# Fitting a nanobody to a bacterial sulfate transporter

The surface covered by this nanobody centred on a short helix in a sulfate transporter from Gammaproteobacteria, where hydrophobic side chains lay beside charged ones. Nearby loops and the tail of the target sequence, which may represent just one domain of the protein, completed the site.

Target sequence: MGETGDATAAVSGELDAETAPRRLRDSEHWFDRGAETVIDLSGVTRVDSAGVALLLAWVRDARAAGASLRFVNAPAQMRAIIDFCALNDVIPVGEPLAATQPRG

Starting nanobody: QVQLVESGGALVQPGGSLRLSCAASGFTSDFYIMRWYRQAPGKEREWVAGILISLSLISYEDSVKGRFTISRDDARNTVYLQMNSLKPEDTAVYYCAKTDYDDSQGYYDYWGQGTQVTVSS

Predicted starting complex, target first:
């Protein structure tokens, strides 16, 4: 999955408590039974814990619809929050994070 | 090159207090996690506490909740672990670790050399 052109949806701007309700409304048609939804997060400029909760809500919505879901291009701040909250196994961030130094 | 230096480890009586410091140099990211781990002789290293600096999110391992407090001084790039009501079970080498995240989907872990805490019974 590249940085352009292949995602089902793209999210840009702030992903936080102020924007989350609108983003949930905008996503009502993203999840089709038997299909994969790919959400491109490369345009996200700021995220807090409420923004990560929105990702969990999308995981729940995809599961309820019988759709598969994958997030791609998550920015550094988002990956840090997901790691800190131990949500790596719940939030399907496309490929595993690459490391230049192994965790000890 | 990020370097971490722990300090503040000492010998203390049960019920006592210590404050550990983890000073970071070689800053590489605005978004990082600082964690404290400890390792007692003959045991596996265990996570103790962590802070996500950019959002001030803090979490503790259950056995230290209410006794240990993590805090920070951003001007000095230093994270502290205030340890109160110390028990012999808290005896260990304490390590700080820093996880940096970059825009190329990578992350980097850095470890300090450790500081010894001994709670004599």
């Amino acid at each position: 999955m590249g940085e352009t052109g292949d995602a089902t949806a793209a999210v840009s701007g702030e992903l936080d408590a102020e924007t989350a309700p609108r983003r949930l409304r905008d996503s009502e048609h993203w999840f089709d039974r038997g299909a994969e939804t790919v959400i491109d997060l490369s345009g996200v400029t700021r995220v807090d814990s409420a923004g990560v909760a929105l990702l969990l809500a999308w995981v729940r919505d995809a599961r309820a619809a019988g759709a598969s879901l994958r997030f791609v291009n998550a920015p550094a701040q988002m990956r840090a929050i997901i790691d800190f909250c131990a949500l790596n196994d719940v939030i399907p961030v496309g490929e595993p994070l690459a490391a230049t130094q192994p965790r000890g | 090159q990020v370097q971490l230096v722990e300090s503040g480890g000492a010998l203390v009586q049960p019920g006592g207090s210590l404050r550990l410091s983890c000073a970071a140099s070689g800053f590489t990211s605005d978004f990082y996690i600082m964690r404290w781990y400890r390792q007692a002789p003959g045991k596996e290293r265990e996570w103790v506490a962590g802070i996500l600096i950019s959002l001030s999110l803090i979490s503790y391992e259950d056995s230290v909740k209410g006794r240990f407090t993590i805090s920070r001084d951003d001007a000095r790039n230093t994270v502290y672990l205030q340890m109160n009501s110390l028990k012999p079970e808290d005896t260990a080498v304490y390590y700080c670790a820093k996880t940096d995240y970059d825009d190329s989907q990578g992350y980097y872990d850095y470890w300090g050399q450790g500081t010894q805490v001994t709670v004599s019974s």

All structures and effects on binding described here came from computation, not from experiment. Residues are numbered sequentially along each chain, without an antibody numbering scheme.

In the starting model, the binder's first two antigen-binding loops, CDR1 and CDR2, covered the target's Gln77, Ala80, Ile81, Asp83 and Phe84. CDR3 lay across the target's Arg79 and reached the tail. Each mutant was made from the best design so far and compared with it.

## 1. Y101N

Replacing Tyr101 in CDR3 with asparagine had a strongly negative predicted effect. The tyrosine had rested against the target's Ala76, Arg79, Ala80 and Asp83, and hydrogen-bonded to Asp83. The mutant could not be placed reliably on the target. Asparagine can form hydrogen bonds, but it was probably too small to span this stretch of helix.

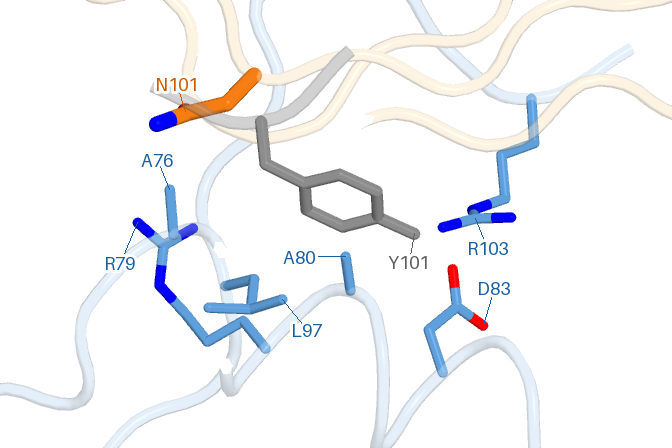
Y101N laid onto the earlier pose, with the old side chain in gray, the new one in orange, and target residues including Ala76, Arg79, Ala80 and Asp83 in blue. Each close-up shows one of several predicted models, with close polar atoms joined by dashes; a bond that most other predictions lack is treated as absent in the text.

## 2. Q105S

The CDR3 mutation Q105S left the modelled interface about as good as before and was not kept. Gln105 had touched the target's Asn73 and Arg79 and hydrogen-bonded to the backbone of Ala74, whereas serine made no lasting contact. The glutamine's interactions apparently added little, perhaps because water can satisfy the same polar groups.

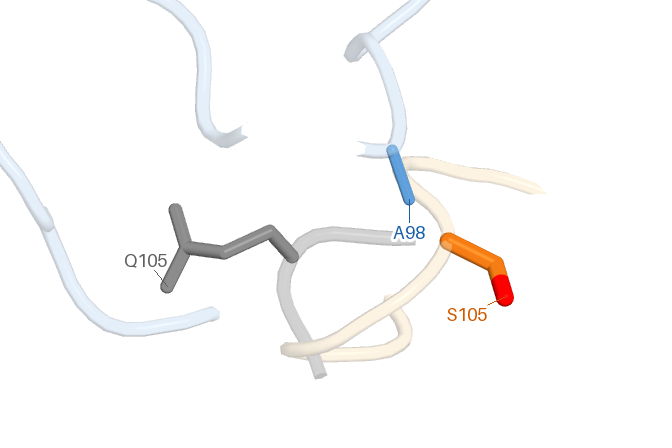
Q105S near the target's Ala98, with the old binder laid onto the new pose.

## 3. G50M

With methionine in place of Gly50 in CDR2, the modelled interface deteriorated sharply. The glycine had only grazed the target's Phe84, and the mutant gave no dependable binding geometry. A long side chain may have crowded the space that received the target's aromatic ring. A light contact need not mean that there is room to fill.

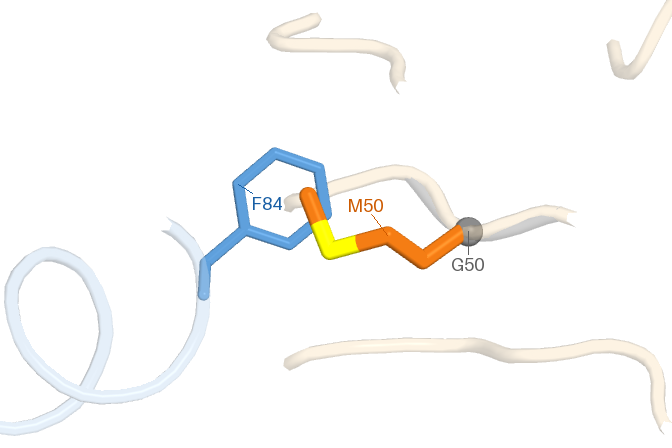
G50M laid onto the earlier pose, beside the target's Phe84.

## 4. Y107F

The predicted effect of Y107F, in CDR3, was large and negative. Tyr107 had leaned on Leu97, Ala98 and Arg103 in the target's tail, but with phenylalanine the binder's position became uncertain. Only a hydroxyl group was removed, which suggested that a polar tip mattered here. No hydrogen bond to the target had been seen for it, however, so the contacts did not explain the size of the loss.

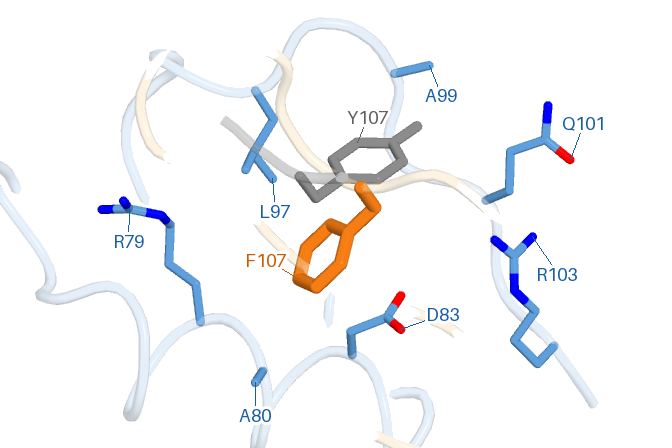
Y107F among target residues including Asp83, Leu97 and Arg103.

## 5. R35M

Changing Arg35 in CDR1 to methionine made the modelled interface deteriorate severely. The arginine had formed a salt bridge with the target's Asp83, while also sitting near the like charge of the target's Arg103. No trustworthy complex emerged for the mutant. Losing the charged partner of Asp83 probably cost more than any relief from repulsion could repay.

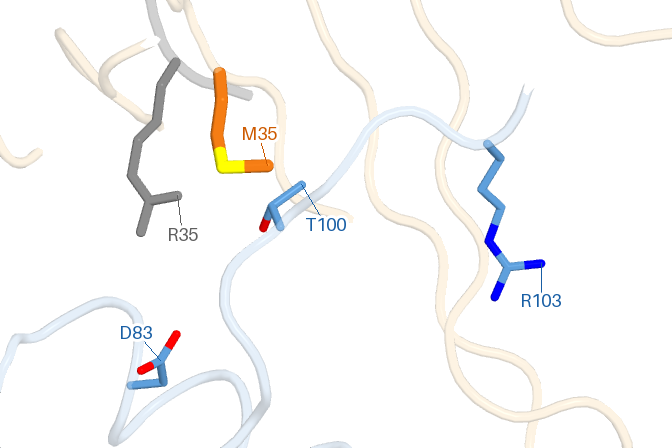
R35M with the target's Asp83, Thr100 and Arg103.

## 6. Y101E

Glutamate at binder position 101 had a strongly negative predicted effect. The tyrosine's packing along the helix and its hydrogen bond to the target's Asp83 gave way to an unresolved binding mode. Repulsion from Asp83 may have contributed, but neutral asparagine had also fared very poorly, so loss of the large hydroxyl-bearing ring was the simpler explanation.

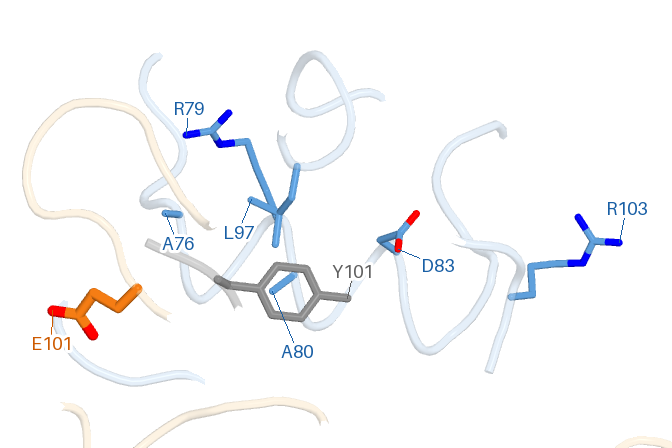
Y101E with target residues including Ala76, Arg79, Ala80 and Asp83.

## 7. I51G

The modelled interface deteriorated greatly when Ile51 in CDR2 became glycine. The isoleucine had scarcely reached the target's Phe84, yet the mutant had no well-defined placement, so direct contact did not account for the result. This residue usually points into a nanobody's core, and removing it may have loosened the support for CDR2.

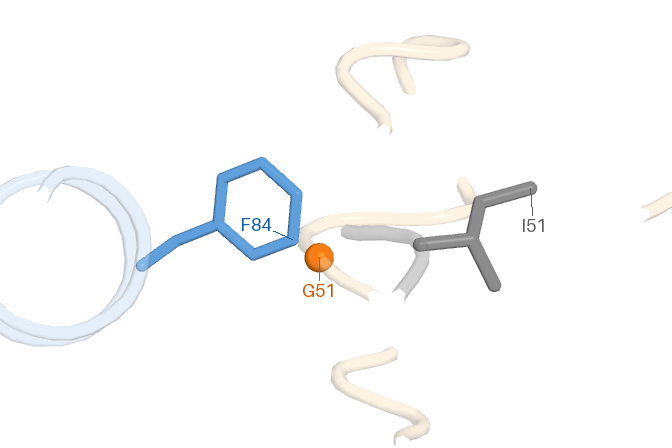
I51G superimposed on the earlier pose, with the target's Phe84.

## 8. L55I

Exchanging Leu55 in CDR2 for isoleucine had an essentially neutral predicted effect. Both side chains lay against the target's Ile81, suggesting that this contact tolerated a change in branching. The starting nanobody remained the best design so far.

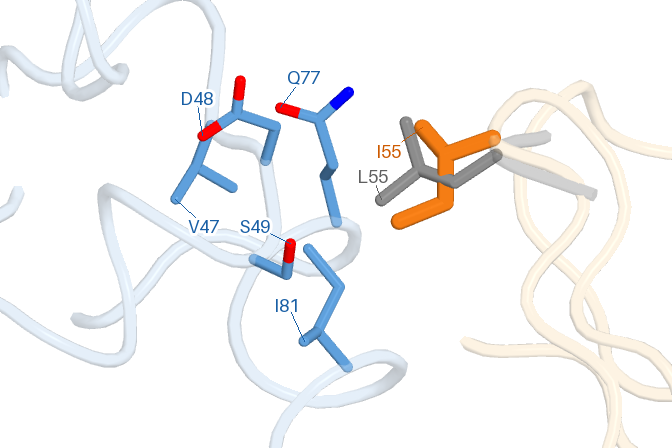
L55I with target residues including Asp48, Gln77 and Ile81.

## 9. Y107R

With arginine at position 107 of CDR3, the modelled interface improved. The tyrosine's contacts with the target's Leu97, Ala98 and Arg103 were replaced by a salt bridge to Asp83, while the binder's Arg35 lost its own bridge to that residue. Arg107 may have reached the acid with better geometry. Together with Y107F, this suggested that the position suited a polar or positively charged tip more than a bare ring. Y107R was carried forward.

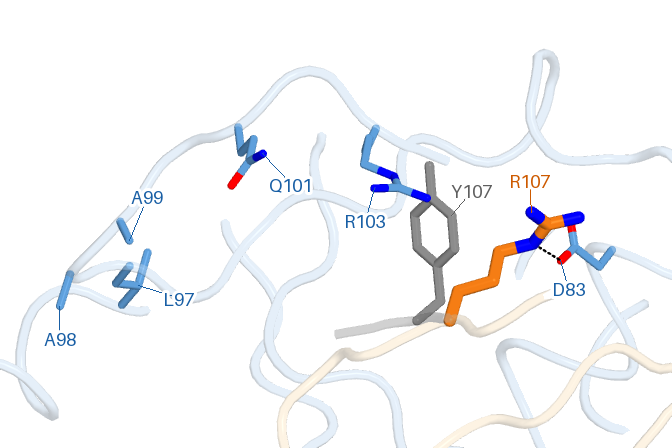
Y107R with target residues including Asp83, Leu97, Ala98 and Arg103.

## 10. Q105D

Added to the Y107R design, Q105D had a negative predicted effect. In this background the binder's Gln105 had contacted the target's Asn73 and Arg79, with hydrogen bonds to Arg79 and the Ala74 backbone. Aspartate traded these for a salt bridge to Arg79. Since serine had shed the glutamine's contacts without penalty, the cost probably came from the carboxylate itself, which is expensive to strip of water and here joined an already acidic loop.

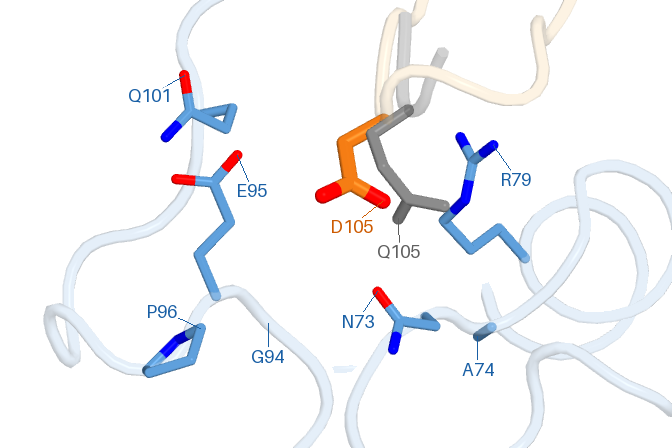
Q105D with target residues including Asn73, Ala74 and Arg79.

## 11. L52A

Trimming Leu52 in CDR2 to alanine caused the modelled interface to deteriorate. Leucine had covered the target's Ala80, Ile81 and Phe84, of which alanine reached only Phe84. Elsewhere, the binder's Trp47, Leu55 and Leu57 gained contacts with the target's Gly104, Gln77 and Ile81, respectively. These apparently did not make up for thinner packing at the centre of the hydrophobic patch.

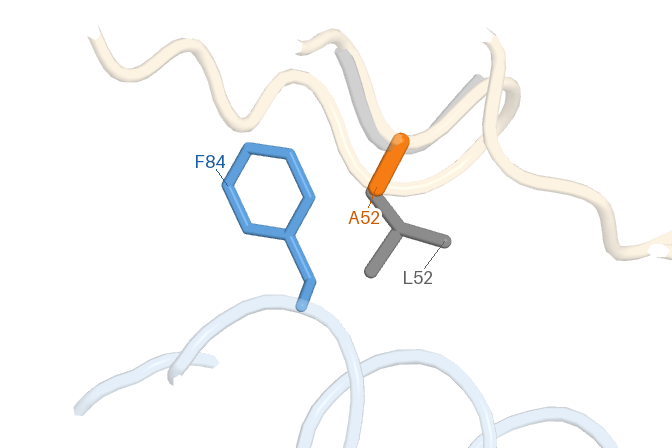
L52A beside the target's Phe84, with the old binder laid onto the new pose.

## 12. L55E

The predicted effect of glutamate at CDR2 position 55 was positive. Like the leucine before it, Glu55 touched the target's Ile81, and it added a hydrogen bond to the target's Gln77. Its methylene groups probably preserved the packing while its carboxylate reached a polar partner, something neither leucine nor isoleucine could offer. L55E joined Y107R in the best design so far.

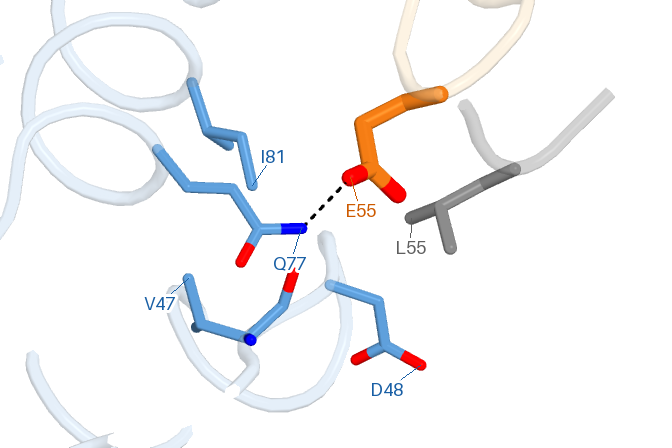
L55E with the target's Val47, Asp48, Gln77 and Ile81.

## 13. D103L

When the binder's Asp103 in CDR3 became leucine, the modelled interface deteriorated. Aspartate had brushed the target's Ala76 and Arg79, and leucine kept only a faint contact with Ala76. Such marginal contacts explained little, although an acid may have been better suited than a hydrophobic group to the neighbourhood of Arg79.

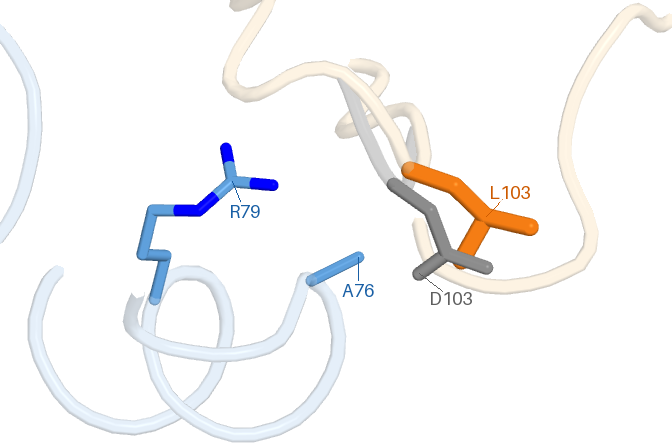
D103L with the target's Ala76 and Arg79.

## 14. S29Y

The CDR1 mutation S29Y improved the modelled interface. Neither serine nor tyrosine touched the target consistently, so the contacts offered no explanation. An indirect influence on the shape of the loop was possible but untested. S29Y was retained alongside L55E and Y107R.

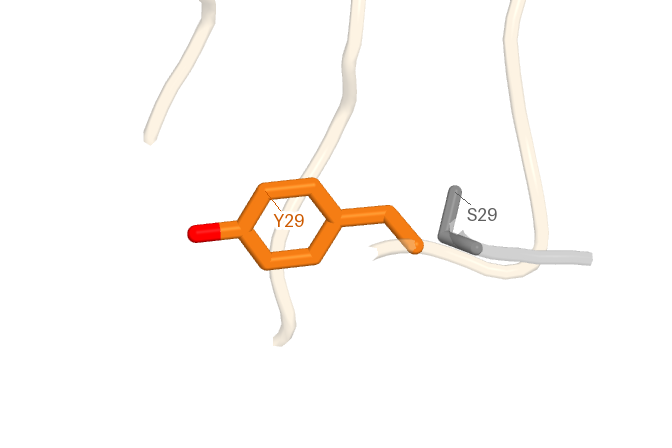
S29Y, with no target residue close enough to be drawn.

## 15. Q105G

Reducing Gln105 in CDR3 to glycine had a roughly neutral predicted effect. Packing against the target's Asn73 and Arg79 and the hydrogen bond to the Ala74 backbone dwindled to a glancing contact with Arg79. As with serine, the result implied that the side chain was dispensable. The best design so far kept its glutamine.

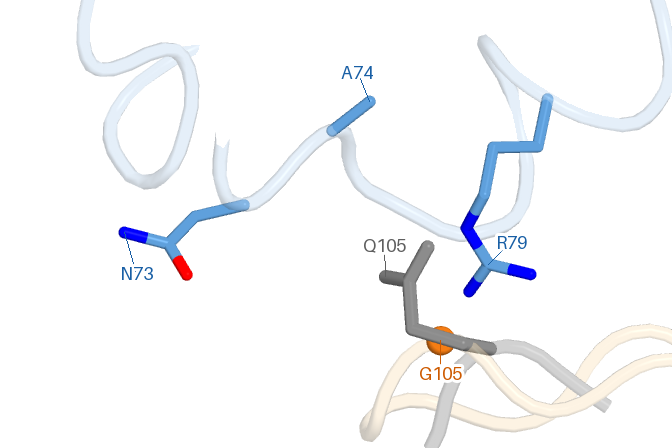
Q105G with the target's Asn73, Ala74 and Arg79.

## 16. L52I

Isoleucine in place of Leu52 in CDR2 made the modelled interface deteriorate steeply. It still met the target's Ile81 and Phe84 but lost Ala80, and the binder shifted on the target. The binder's Glu55 came away from Ile81, while CDR3 gained contacts with the target's tail: Arg107 made a backbone hydrogen bond to Thr100, Tyr108 rested on Thr100, and Tyr110 on Pro102.

Isoleucine is the same size as leucine but branches closer to the backbone. Since alanine had also lost Ala80, leucine's shape and reach seemed to matter more than hydrophobicity alone. The mutation was not kept.

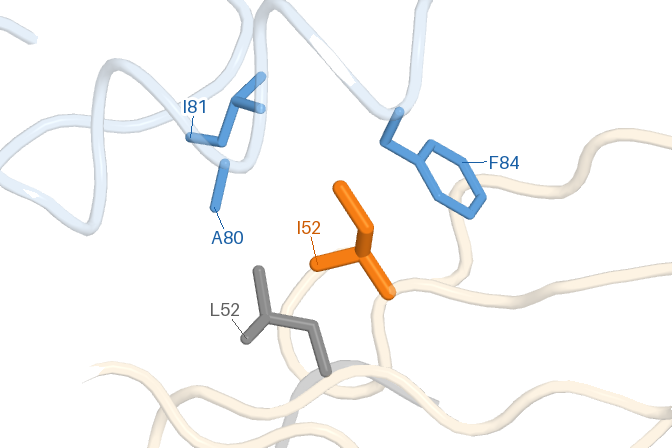
L52I with the target's Ala80, Ile81 and Phe84.

## The resulting design

The best design overall carried S29Y, L55E and Y107R. Its modelled interface was greatly improved over the start, although the predicted complex was only moderately certain.

Final nanobody: QVQLVESGGALVQPGGSLRLSCAASGFTYDFYIMRWYRQAPGKEREWVAGILISESLISYEDSVKGRFTISRDDARNTVYLQMNSLKPEDTAVYYCAKTDYDDSQGRYDYWGQGTQVTVSS

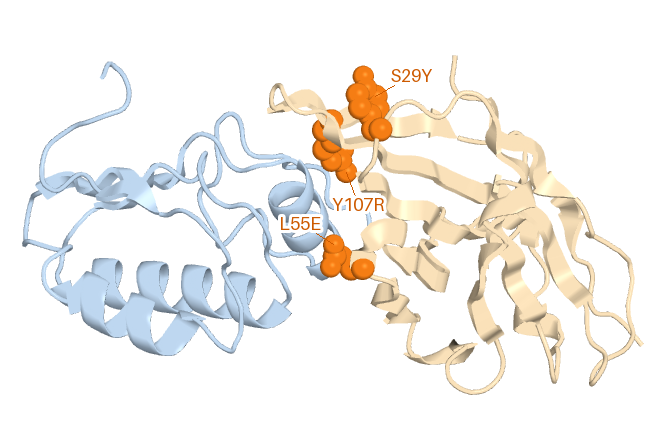
The whole final complex, with the target in pale blue, the binder in pale orange, and the side chains introduced by S29Y, L55E and Y107R as orange spheres.

## What this target wants from a binder

The predictions favored a close fit to the target's helix from Ala76 to Phe84. On the binder, Leu52 covered the hydrophobic patch, with Ile33, Leu57 and Ser59 also gathered around the target's Phe84. The binder's Tyr101 supplied both a broad ring against the helix and a hydrogen bond to the target's Asp83.

Around this core, the models favored a positive partner for Asp83, provided first by the binder's Arg35 and then by Arg107. At binder position 55 they preferred glutamate, which both touched the target's Ile81 and hydrogen-bonded to Gln77. The target's Arg79 was held by backbone hydrogen bonds from the binder's Asp102 and Gly106, while position 105 tolerated small neutral residues. Tyrosine was favored at binder position 29 for reasons the contacts did not reveal.

The predictions argued against shortening or rebranching the binder's Leu52, replacing Tyr101 with a smaller polar residue, adding bulk at Gly50 or removing the side chain of Ile51. They also disfavored phenylalanine at 107, aspartate at 105, leucine at 103, and removing the charge of Arg35 while it was the salt-bridge partner of the target's Asp83.